# A helical minibinder against a TetR-family regulator

The starting design is a 94-residue minibinder that rests its second and third helices against a TetR-family transcriptional regulator from Pseudomonadota. All structures and outcomes here are computed, and none has been tested at the bench.

Target: MTLADDTHLRADAQQNRDKILAAAEEIFLDRGAMVSMNEVARHAGVGIGTLYRRFPTREDLLAEAYSARFVAFAEEMQARARQADAVSVLRSYLEQLVRHTIVYRGFAATLGIVLKTGTRGCIATTNVGQQLLQSAQDSGCVRADVTFDDLVCVAMAISLSVEQNENAHSRITHLVCVFTNGIVVGSPV

Starting design: GVRVRDAISEIRKIVARYKKQVREIAEEKGRDSSSVLDEMDDLEDVFIDIARNKAKKEFGSDDDVDDLFLSDDYVEKRLNRLSEALEDLVEEFR

Modelled complex:
């Protein structure tokens, strides 16, 4: 295989990946995250084997399709951490995680698996969330027994509860506040 | 646990069953099935590669990959996904 041949193979692989991701974003927004992988492949104009070769699971595909938004989310939260108190930033992180999770109908059901896929966006989201939680605990504001997995579970639960509710915005804010107020040290029982 | 070789055997059995359905439909309706059968063969190869890669990643390279184990839950989910993809291909061809 010559260098020119290798370059064309890489360009073809990149083109197929871009086509799949563009198609996935469109169809996830329109029909939700649980749409069949065959339908994604058809929408992208690729064979089903090609799709599975690049994205072995639905969670891999979701993570890559949402990666840029997760990166931007993580960067925004890091910037806020420099300018606001630890509890306020943690509350904002959880609220925004819920809002991202409801962008695709059905995404919330698999968020825990998606965040463990190892994509750049999922790593960034996890790392910043862990850092924000640790900072709040180190400052003595948040109870030490709360884990990042607890935050993900709460985000999933809130997201699932509001997916079919037209008043989702106010419900999300309220439930996130109830939870975050409950983990602040010295909160009433 | 499920040995990788046994998971591969199940993958091949499932694909063979759906390929038989496609051949029967093609014969009954006088249609060319070569494209869909090739796609099923490619899907078979991909799912076998995925199973081997999963096992190798978790247990390393000291053993024959096909003697390594996968969790029952993982194998069940992968076989279900394979069946769904194959069913969709049959429906499109039908």
């Amino acid at each position: 295989m010559t260098l020119a041949d290798d370059t064309h193979l890489r360009a073809d692989a990149q083109q197929n990946r871009d086509k799949i991701l563009a198609a996935a974003e469109e169809i996830f927004l329109d029909r939700g995250a649980m749409v069949s992988m065959n339908e994604v492949a058809r929408h992208a104009g690729v064979g089903i084997g090609t799709l599975y070769r690049r994205f072995p699971t639905r969670e891999d595909l979701l993570a890559e399709a949402y990666s840029a938004r997760f990166v931007a989310f993580a960067e925004e939260m890091q910037a806020r951490a420099r300018q606001a108190d630890a509890v306020s930033v943690l509350r904002s992180y959880l609220e925004q995680l819920v809002r991202h999770t409801i962008v695709y109908r059905g995404f919330a059901a698999t968020l825990g698996i998606v965040l463990k896929t190892g994509t750049r966006g999922c790593i960034a989201t996890t790392n910043v969330g862990q850092q924000l939680l640790q900072s709040a605990q180190d400052s003595g504001c948040v109870r030490a027994d709360v884990t990042f997995d607890d935050l993900v579970c709460v985000a999933m639960a809130i997201s699932l509860s509001v997916e079919q509710n037209e008043n989702a915005h106010s419900r999300i804010t309220h439930l996130v506040c109830v939870f975050t107020n409950g983990i602040v040290v010295g909160s009433p029982v | 646990g499920v040995r990788v070789r046994d998971a591969i055997s199940e993958i091949r059995k499932i694909v063979a069953r759906y390929k038989k359905q496609v051949r029967e439909i093609a014969e009954e309706k006088g249609r060319d099935s070569s494209s869909v059968l090739d796609e099923m063969d490619d899907l078979e190869d991909v799912f076998i590669d995925i199973a081997r890669n999963k096992a190798k990643k978790e247990f390393g390279s000291d053993d024959d990959v096909d003697d390594l184990f996968l969790s029952d839950d993982y194998v069940e989910k992968r076989l279900n996904r394979l069946s769904e993809a194959l069913e969709d291909l049959v429906e499109e061809f039908r």

On binder helix 2, Leu43, Val46 and Phe47 gather around target Tyr52, while Asp42 forms a salt bridge with target Arg53. Helix 3 reaches target Asn38, Arg42 and Pro56.

Each variant is compared with the reference, the best design so far. Mutated residues are always the binder's.

## Ile50Gln/Ala85Ile/Leu89Met

Problem: Ile50 rests on target Pro56, Ala85's backbone hydrogen-bonds to target Asn38, and Leu89 grazes target Asn38 and Ile48. Is this variant predicted to bind worse than the reference?

Solution: Yes, it is worse, and the starting design stays. No reliable pose emerges. A polar glutamine may suit the proline ring poorly, or isoleucine may crowd position 85.

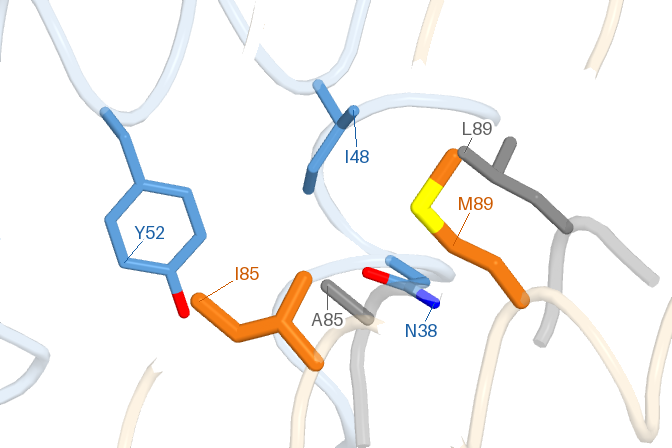
Ala85Ile and Leu89Met near target Asn38, Ile48 and Tyr52, with old side chains gray, new ones orange and target residues blue. The close-ups each come from a single predicted structure, whose polar contacts are dashed; some don't hold up in repeat predictions, and the text doesn't count them.

## Phe47Ile/Ala85Gln/Asp88Gln

Problem: Phe47 lies against target Tyr52, while Ala85 and Asp88 meet target Asn38. Is this set predicted to be affinity-enhancing, affinity-reducing or affinity-neutral?

Solution: Strongly affinity-reducing, so it is dropped. Its placement is uncertain, but losing an aromatic partner for Tyr52 and lengthening the side chains beside Asn38 could both hurt.

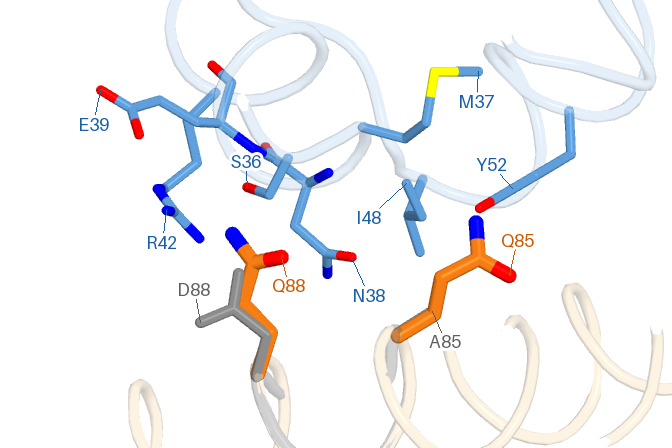
Ala85Gln and Asp88Gln, overlaid on the earlier pose, near target Asn38, Arg42, Ile48 and Tyr52.

## Glu24Asp/Val46Ala/Asp49Glu

Problem: Val46 touches target Gly49, Tyr52 and Arg53; Glu24 and Asp49 make no lasting contact. Would this variant be a stronger or weaker candidate?

Solution: Stronger, by prediction, and it becomes the reference. Glu49 forms a salt bridge with Arg53, Ala46 still touches Gly49 and Arg53, and binder Ile50 now reaches Tyr52. Glutamate's extra length plausibly spans the gap, while alanine may let the helix settle closer.

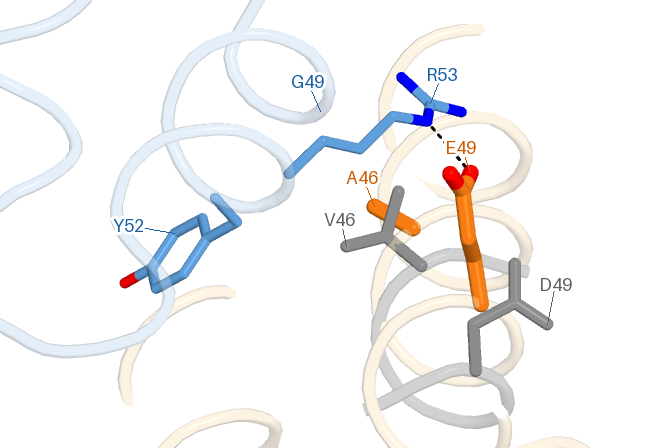
Val46Ala and Asp49Glu beside target Gly49, Tyr52 and Arg53.

## Glu39Lys/Leu89Pro/Glu92Leu

Problem: Glu39 and Glu92 both form salt bridges with target Arg42, which Leu89 brushes. Is this variant expected to bind worse?

Solution: Yes, far worse, and it is discarded. No dependable pose is found. Arg42 probably loses its acidic partners and faces a like charge, and proline may disrupt helix 3.

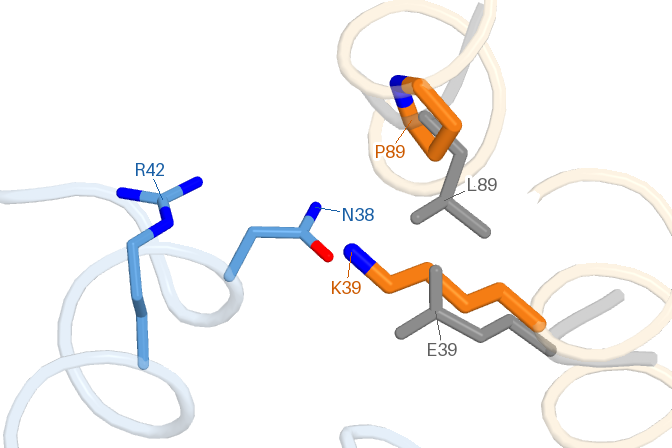
Glu39Lys and Leu89Pro near target Asn38 and Arg42.

## Tyr74Asp/Arg81Asp/Leu89Phe

Problem: Tyr74 has no stable contact, Arg81 touches target Thr57 and pairs with target Glu59, and Leu89 grazes target Asn38 and Arg42. How would you categorise the predicted effect on affinity?

Solution: Affinity-enhancing; this is the new reference. Phe89 packs against target Ile48, and Asp81 only skims target Tyr52. Binder Lys77 takes over the bridge to Glu59, perhaps compensating for Arg81, although binder Glu39 loses its bridge to Arg42. No single mutation can be credited.

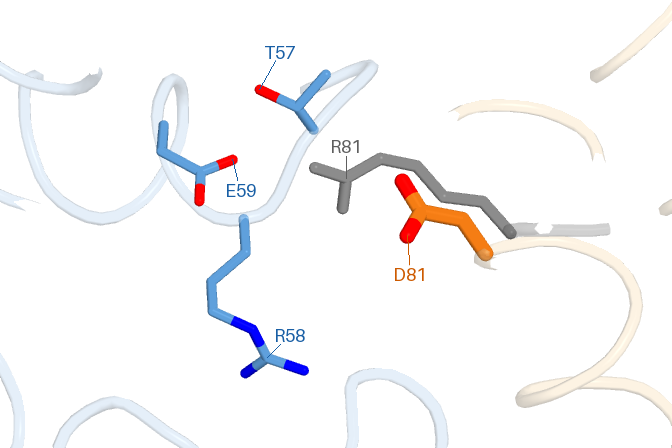
Arg81Asp near target Thr57, Arg58 and Glu59.

## Leu43Met/Phe47Ile/Phe89Met

Problem: Leu43 contacts target Ile48 and Tyr52, Phe47 contacts Tyr52, and Phe89 contacts Ile48. Stronger candidate or weaker?

Solution: Much weaker in the model, so the reference stands. Met43 keeps its partners, but Ile47 loses Tyr52 and Met89 scarcely reaches Ile48. Thinner packing over this hydrophobic patch is the likely cost.

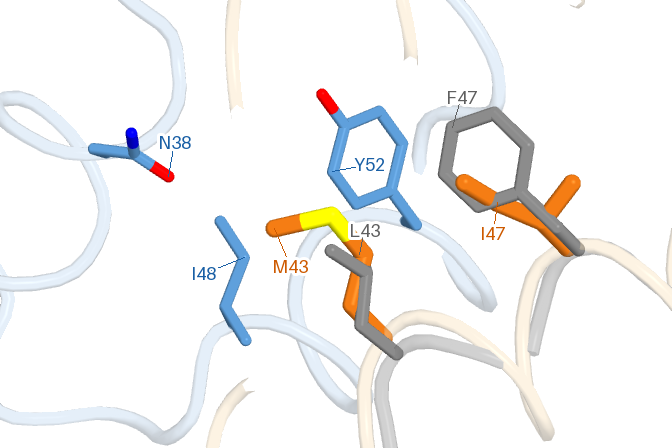
Leu43Met and Phe47Ile near target Asn38, Ile48 and Tyr52.

## Leu86Ser/Phe89Leu

Problem: Leu86 makes no persistent contact, and Phe89 sits against target Ile48. Is this variant predicted to bind worse?

Solution: No, it is better, and both mutations are kept. Ser86 stays off the target and Leu89 hardly touches it. Binder Glu39 regains its bridge to target Arg42 and meets Ile48, while binder Asp42 loses a hydrogen bond to target Gly49's backbone. The smaller leucine may leave Glu39 room, though serine's contribution is unknown.

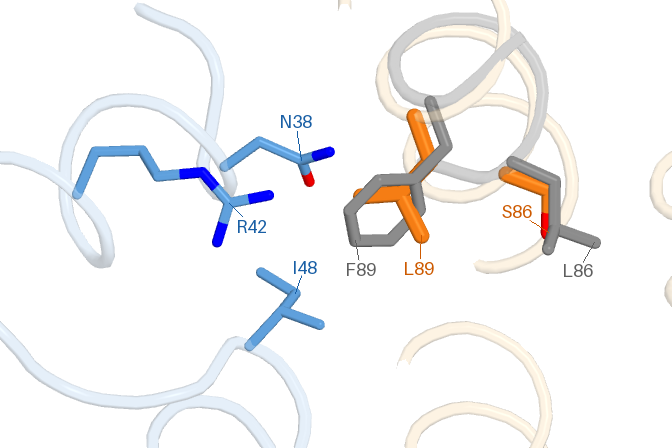
Phe89Leu and Leu86Ser near target Asn38, Arg42 and Ile48.

## Lys19Arg/Asp88Asn/Leu89Phe

Problem: Lys19 has no regular partner, Asp88 leans on target Asn38, and Leu89 brushes Asn38 and target Arg42. Is the expected effect on affinity enhancing, reducing or neutral?

Solution: Affinity-neutral, leaving the reference unchanged. Asn88 hydrogen-bonds to Asn38 and Phe89 meets target Ile48, but binder Glu39 loses both Arg42 and Ile48. Gains and losses may cancel.

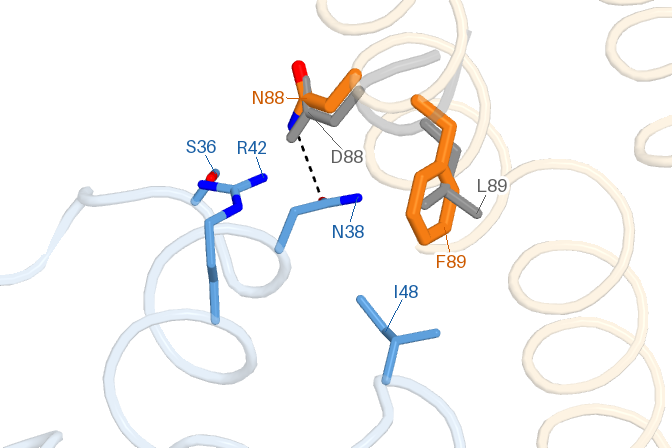
Asp88Asn and Leu89Phe near target Ser36, Asn38, Arg42 and Ile48.

## Leu43Glu/Arg78Ile/Leu89Gln

Problem: Leu43 covers target Ile48 and Tyr52, Arg78 hydrogen-bonds to target Pro56's backbone, and Leu89 lightly touches the target. Would the candidate be stronger or weaker?

Solution: Far weaker, as computed, and it is set aside. The pose is unresolved. Glu43 is the main suspect, since burying a charge against hydrophobic side chains is costly.

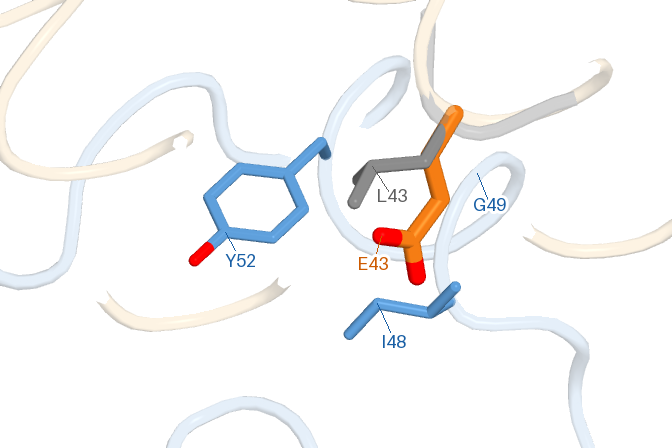
Leu43Glu, overlaid on the earlier pose, near target Ile48, Gly49 and Tyr52.

## Asp42Tyr/Arg78Lys/Ala85Asp

Problem: Asp42 pairs with target Arg53, Arg78 bonds to target Pro56's backbone, and Ala85 meets target Asn38 and Tyr52. Is predicted binding worse?

Solution: Yes, much worse; the reference holds. Lys78 preserves its bond and Asp85 hydrogen-bonds to Tyr52, but Tyr42 only grazes the target, and binder Glu39 loses target Arg42. The lost salt bridges and a charge beside the tyrosine ring probably outweigh the new bond.

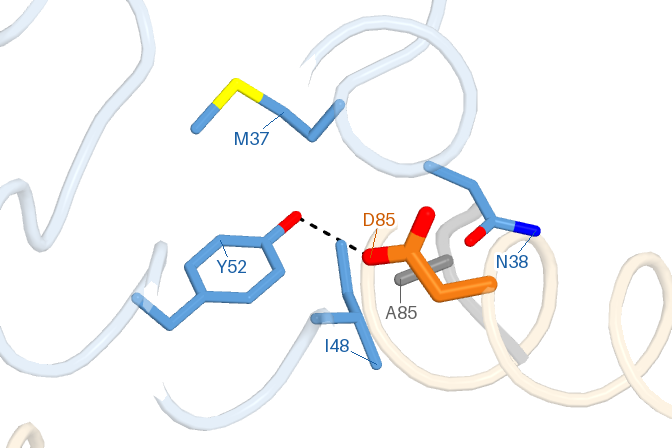
Ala85Asp among target Met37, Asn38, Ile48 and Tyr52.

## Asp42Asn/Ile50Met

Problem: Asp42 forms a salt bridge with target Arg53, and Ile50 touches target Tyr52 and Pro56. Which category of predicted affinity change fits?

Solution: Affinity-reducing, so neither is kept. Met50 retains both partners, while Asn42 holds Arg53 only through a backbone hydrogen bond. Binder Leu43 also loses Tyr52, and Glu39 loses target Arg42. Position 42 seems to need its charge, though methionine may share the blame.

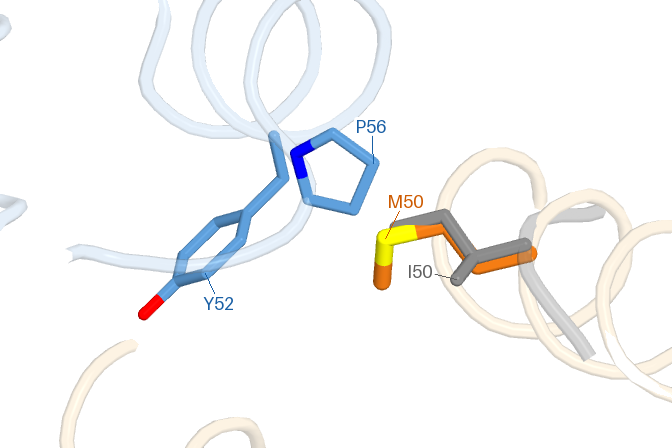
Ile50Met beside target Tyr52 and Pro56.

## Arg17Lys/Arg78Ile/Asp88Asn

Problem: Arg17 makes no lasting contact, Arg78 bonds to target Pro56's backbone, and Asp88 rests on target Asn38. Is this a stronger or weaker candidate?

Solution: Stronger, the prediction suggests, and it replaces the reference. Ile78 gives up its contact, so that bond appears dispensable. Asn88 adds a hydrogen bond to Asn38, as an amide can both donate and accept. That may help, although the earlier Asn88 variant, which carried Phe89, only broke even.

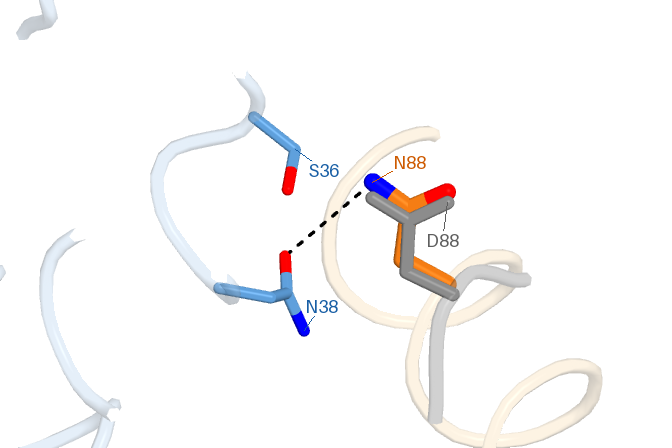
Asp88Asn near target Ser36 and Asn38.

## Glu39Gln/Asp42Leu/Phe47Tyr

Problem: Glu39 pairs with target Arg42, Asp42 with target Arg53, and Phe47 lies on target Tyr52. Is this variant modelled to bind worse?

Solution: Yes, far worse, and it is not retained. No trustworthy pose remains. Removing acids opposite both arginines is the likely cause; the added hydroxyl cannot be judged separately.

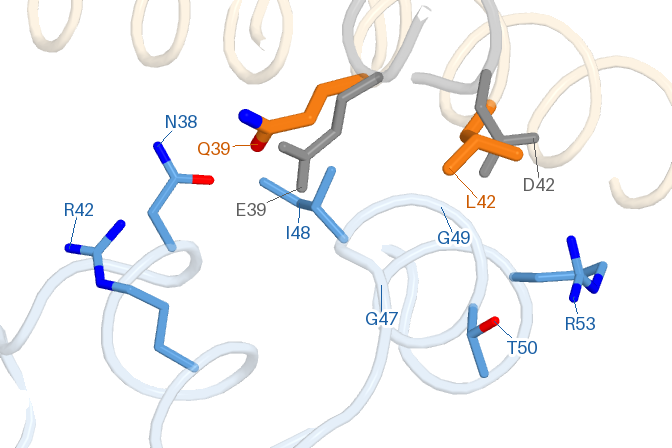
Glu39Gln and Asp42Leu near target Arg42, Ile48, Gly49 and Arg53.

## Asp6Asn/Asp73Ala/Ala85Val

Problem: Asp6 and Asp73 lack steady partners, while Ala85 meets target Asn38 and Tyr52. Is the set predicted to enhance affinity, reduce it or leave it alone?

Solution: It is affinity-neutral, so the reference stays. Val85 keeps the backbone hydrogen bond and adds packing against Asn38 and target Ile48. A modest nonpolar side chain apparently fits without clear benefit.

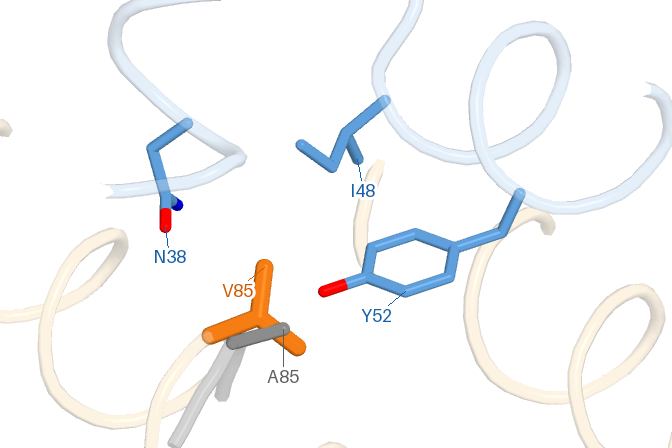
Ala85Val among target Asn38, Ile48 and Tyr52.

## Asp64Gly/Ile78Met

Problem: Neither Asp64, in a loop, nor Ile78, on helix 3, holds a target contact. Stronger candidate or weaker?

Solution: Neither; it is predicted to be equivalent and is not adopted. The replacements make no lasting contact either, which probably explains the result.

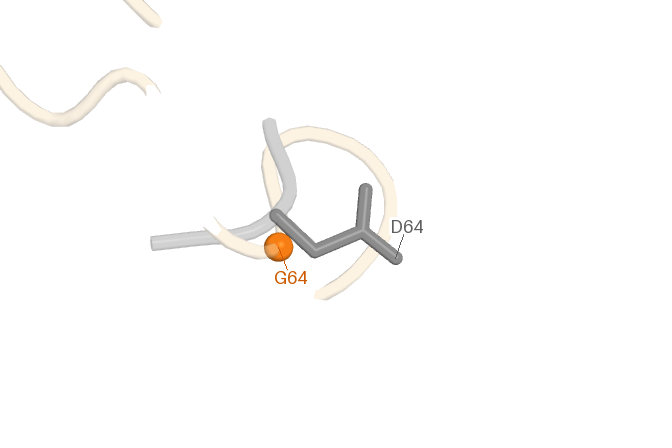
Asp64Gly, with no target residue near enough to draw.

## The resulting design

The best design is the Arg17Lys/Arg78Ile/Asp88Asn variant, which also inherits Glu24Asp/Val46Ala/Asp49Glu/Tyr74Asp/Arg81Asp/Leu86Ser. It is predicted to bind far better than the start, with a confidently modelled interface.

Final design: GVRVRDAISEIRKIVAKYKKQVRDIAEEKGRDSSSVLDEMDDLEDAFIEIARNKAKKEFGSDDDVDDLFLSDDDVEKILNDLSEASENLVEEFR

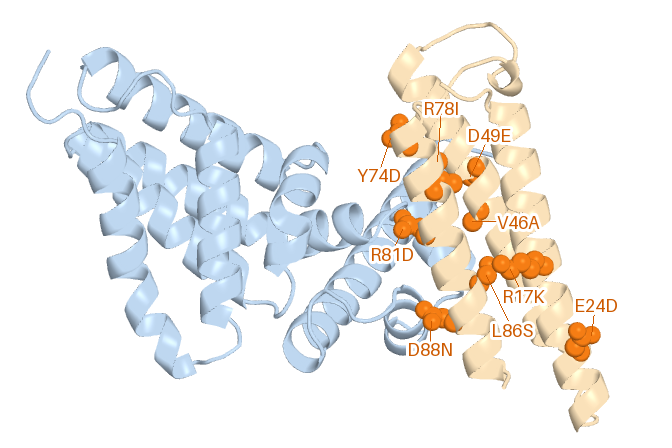
The final complex, with the target pale blue, the binder pale orange and side chains changed from the start as orange spheres.

## What this target wants

The predictions favor a hydrophobic centre. Binder Leu43, Phe47 and Ile50 cover target Ile48, Tyr52 and Pro56, with small Ala46 over target Gly49 and alanine or valine at binder position 85.

Around that centre, they favor complementary charges. Binder Asp42 and Glu49 meet target Arg53, binder Glu39 and Glu92 meet target Arg42, binder Glu84 meets target Arg58, and binder Lys77 meets target Glu59. Binder Asn88 offers an amide to target Asn38.

They disfavor variants that remove the binder's acid at 42, strip the acids facing target Arg42, replace Phe47, put charge at 43 or 85, or place proline in helix 3. Because every variant combines mutations, these preferences remain inferences.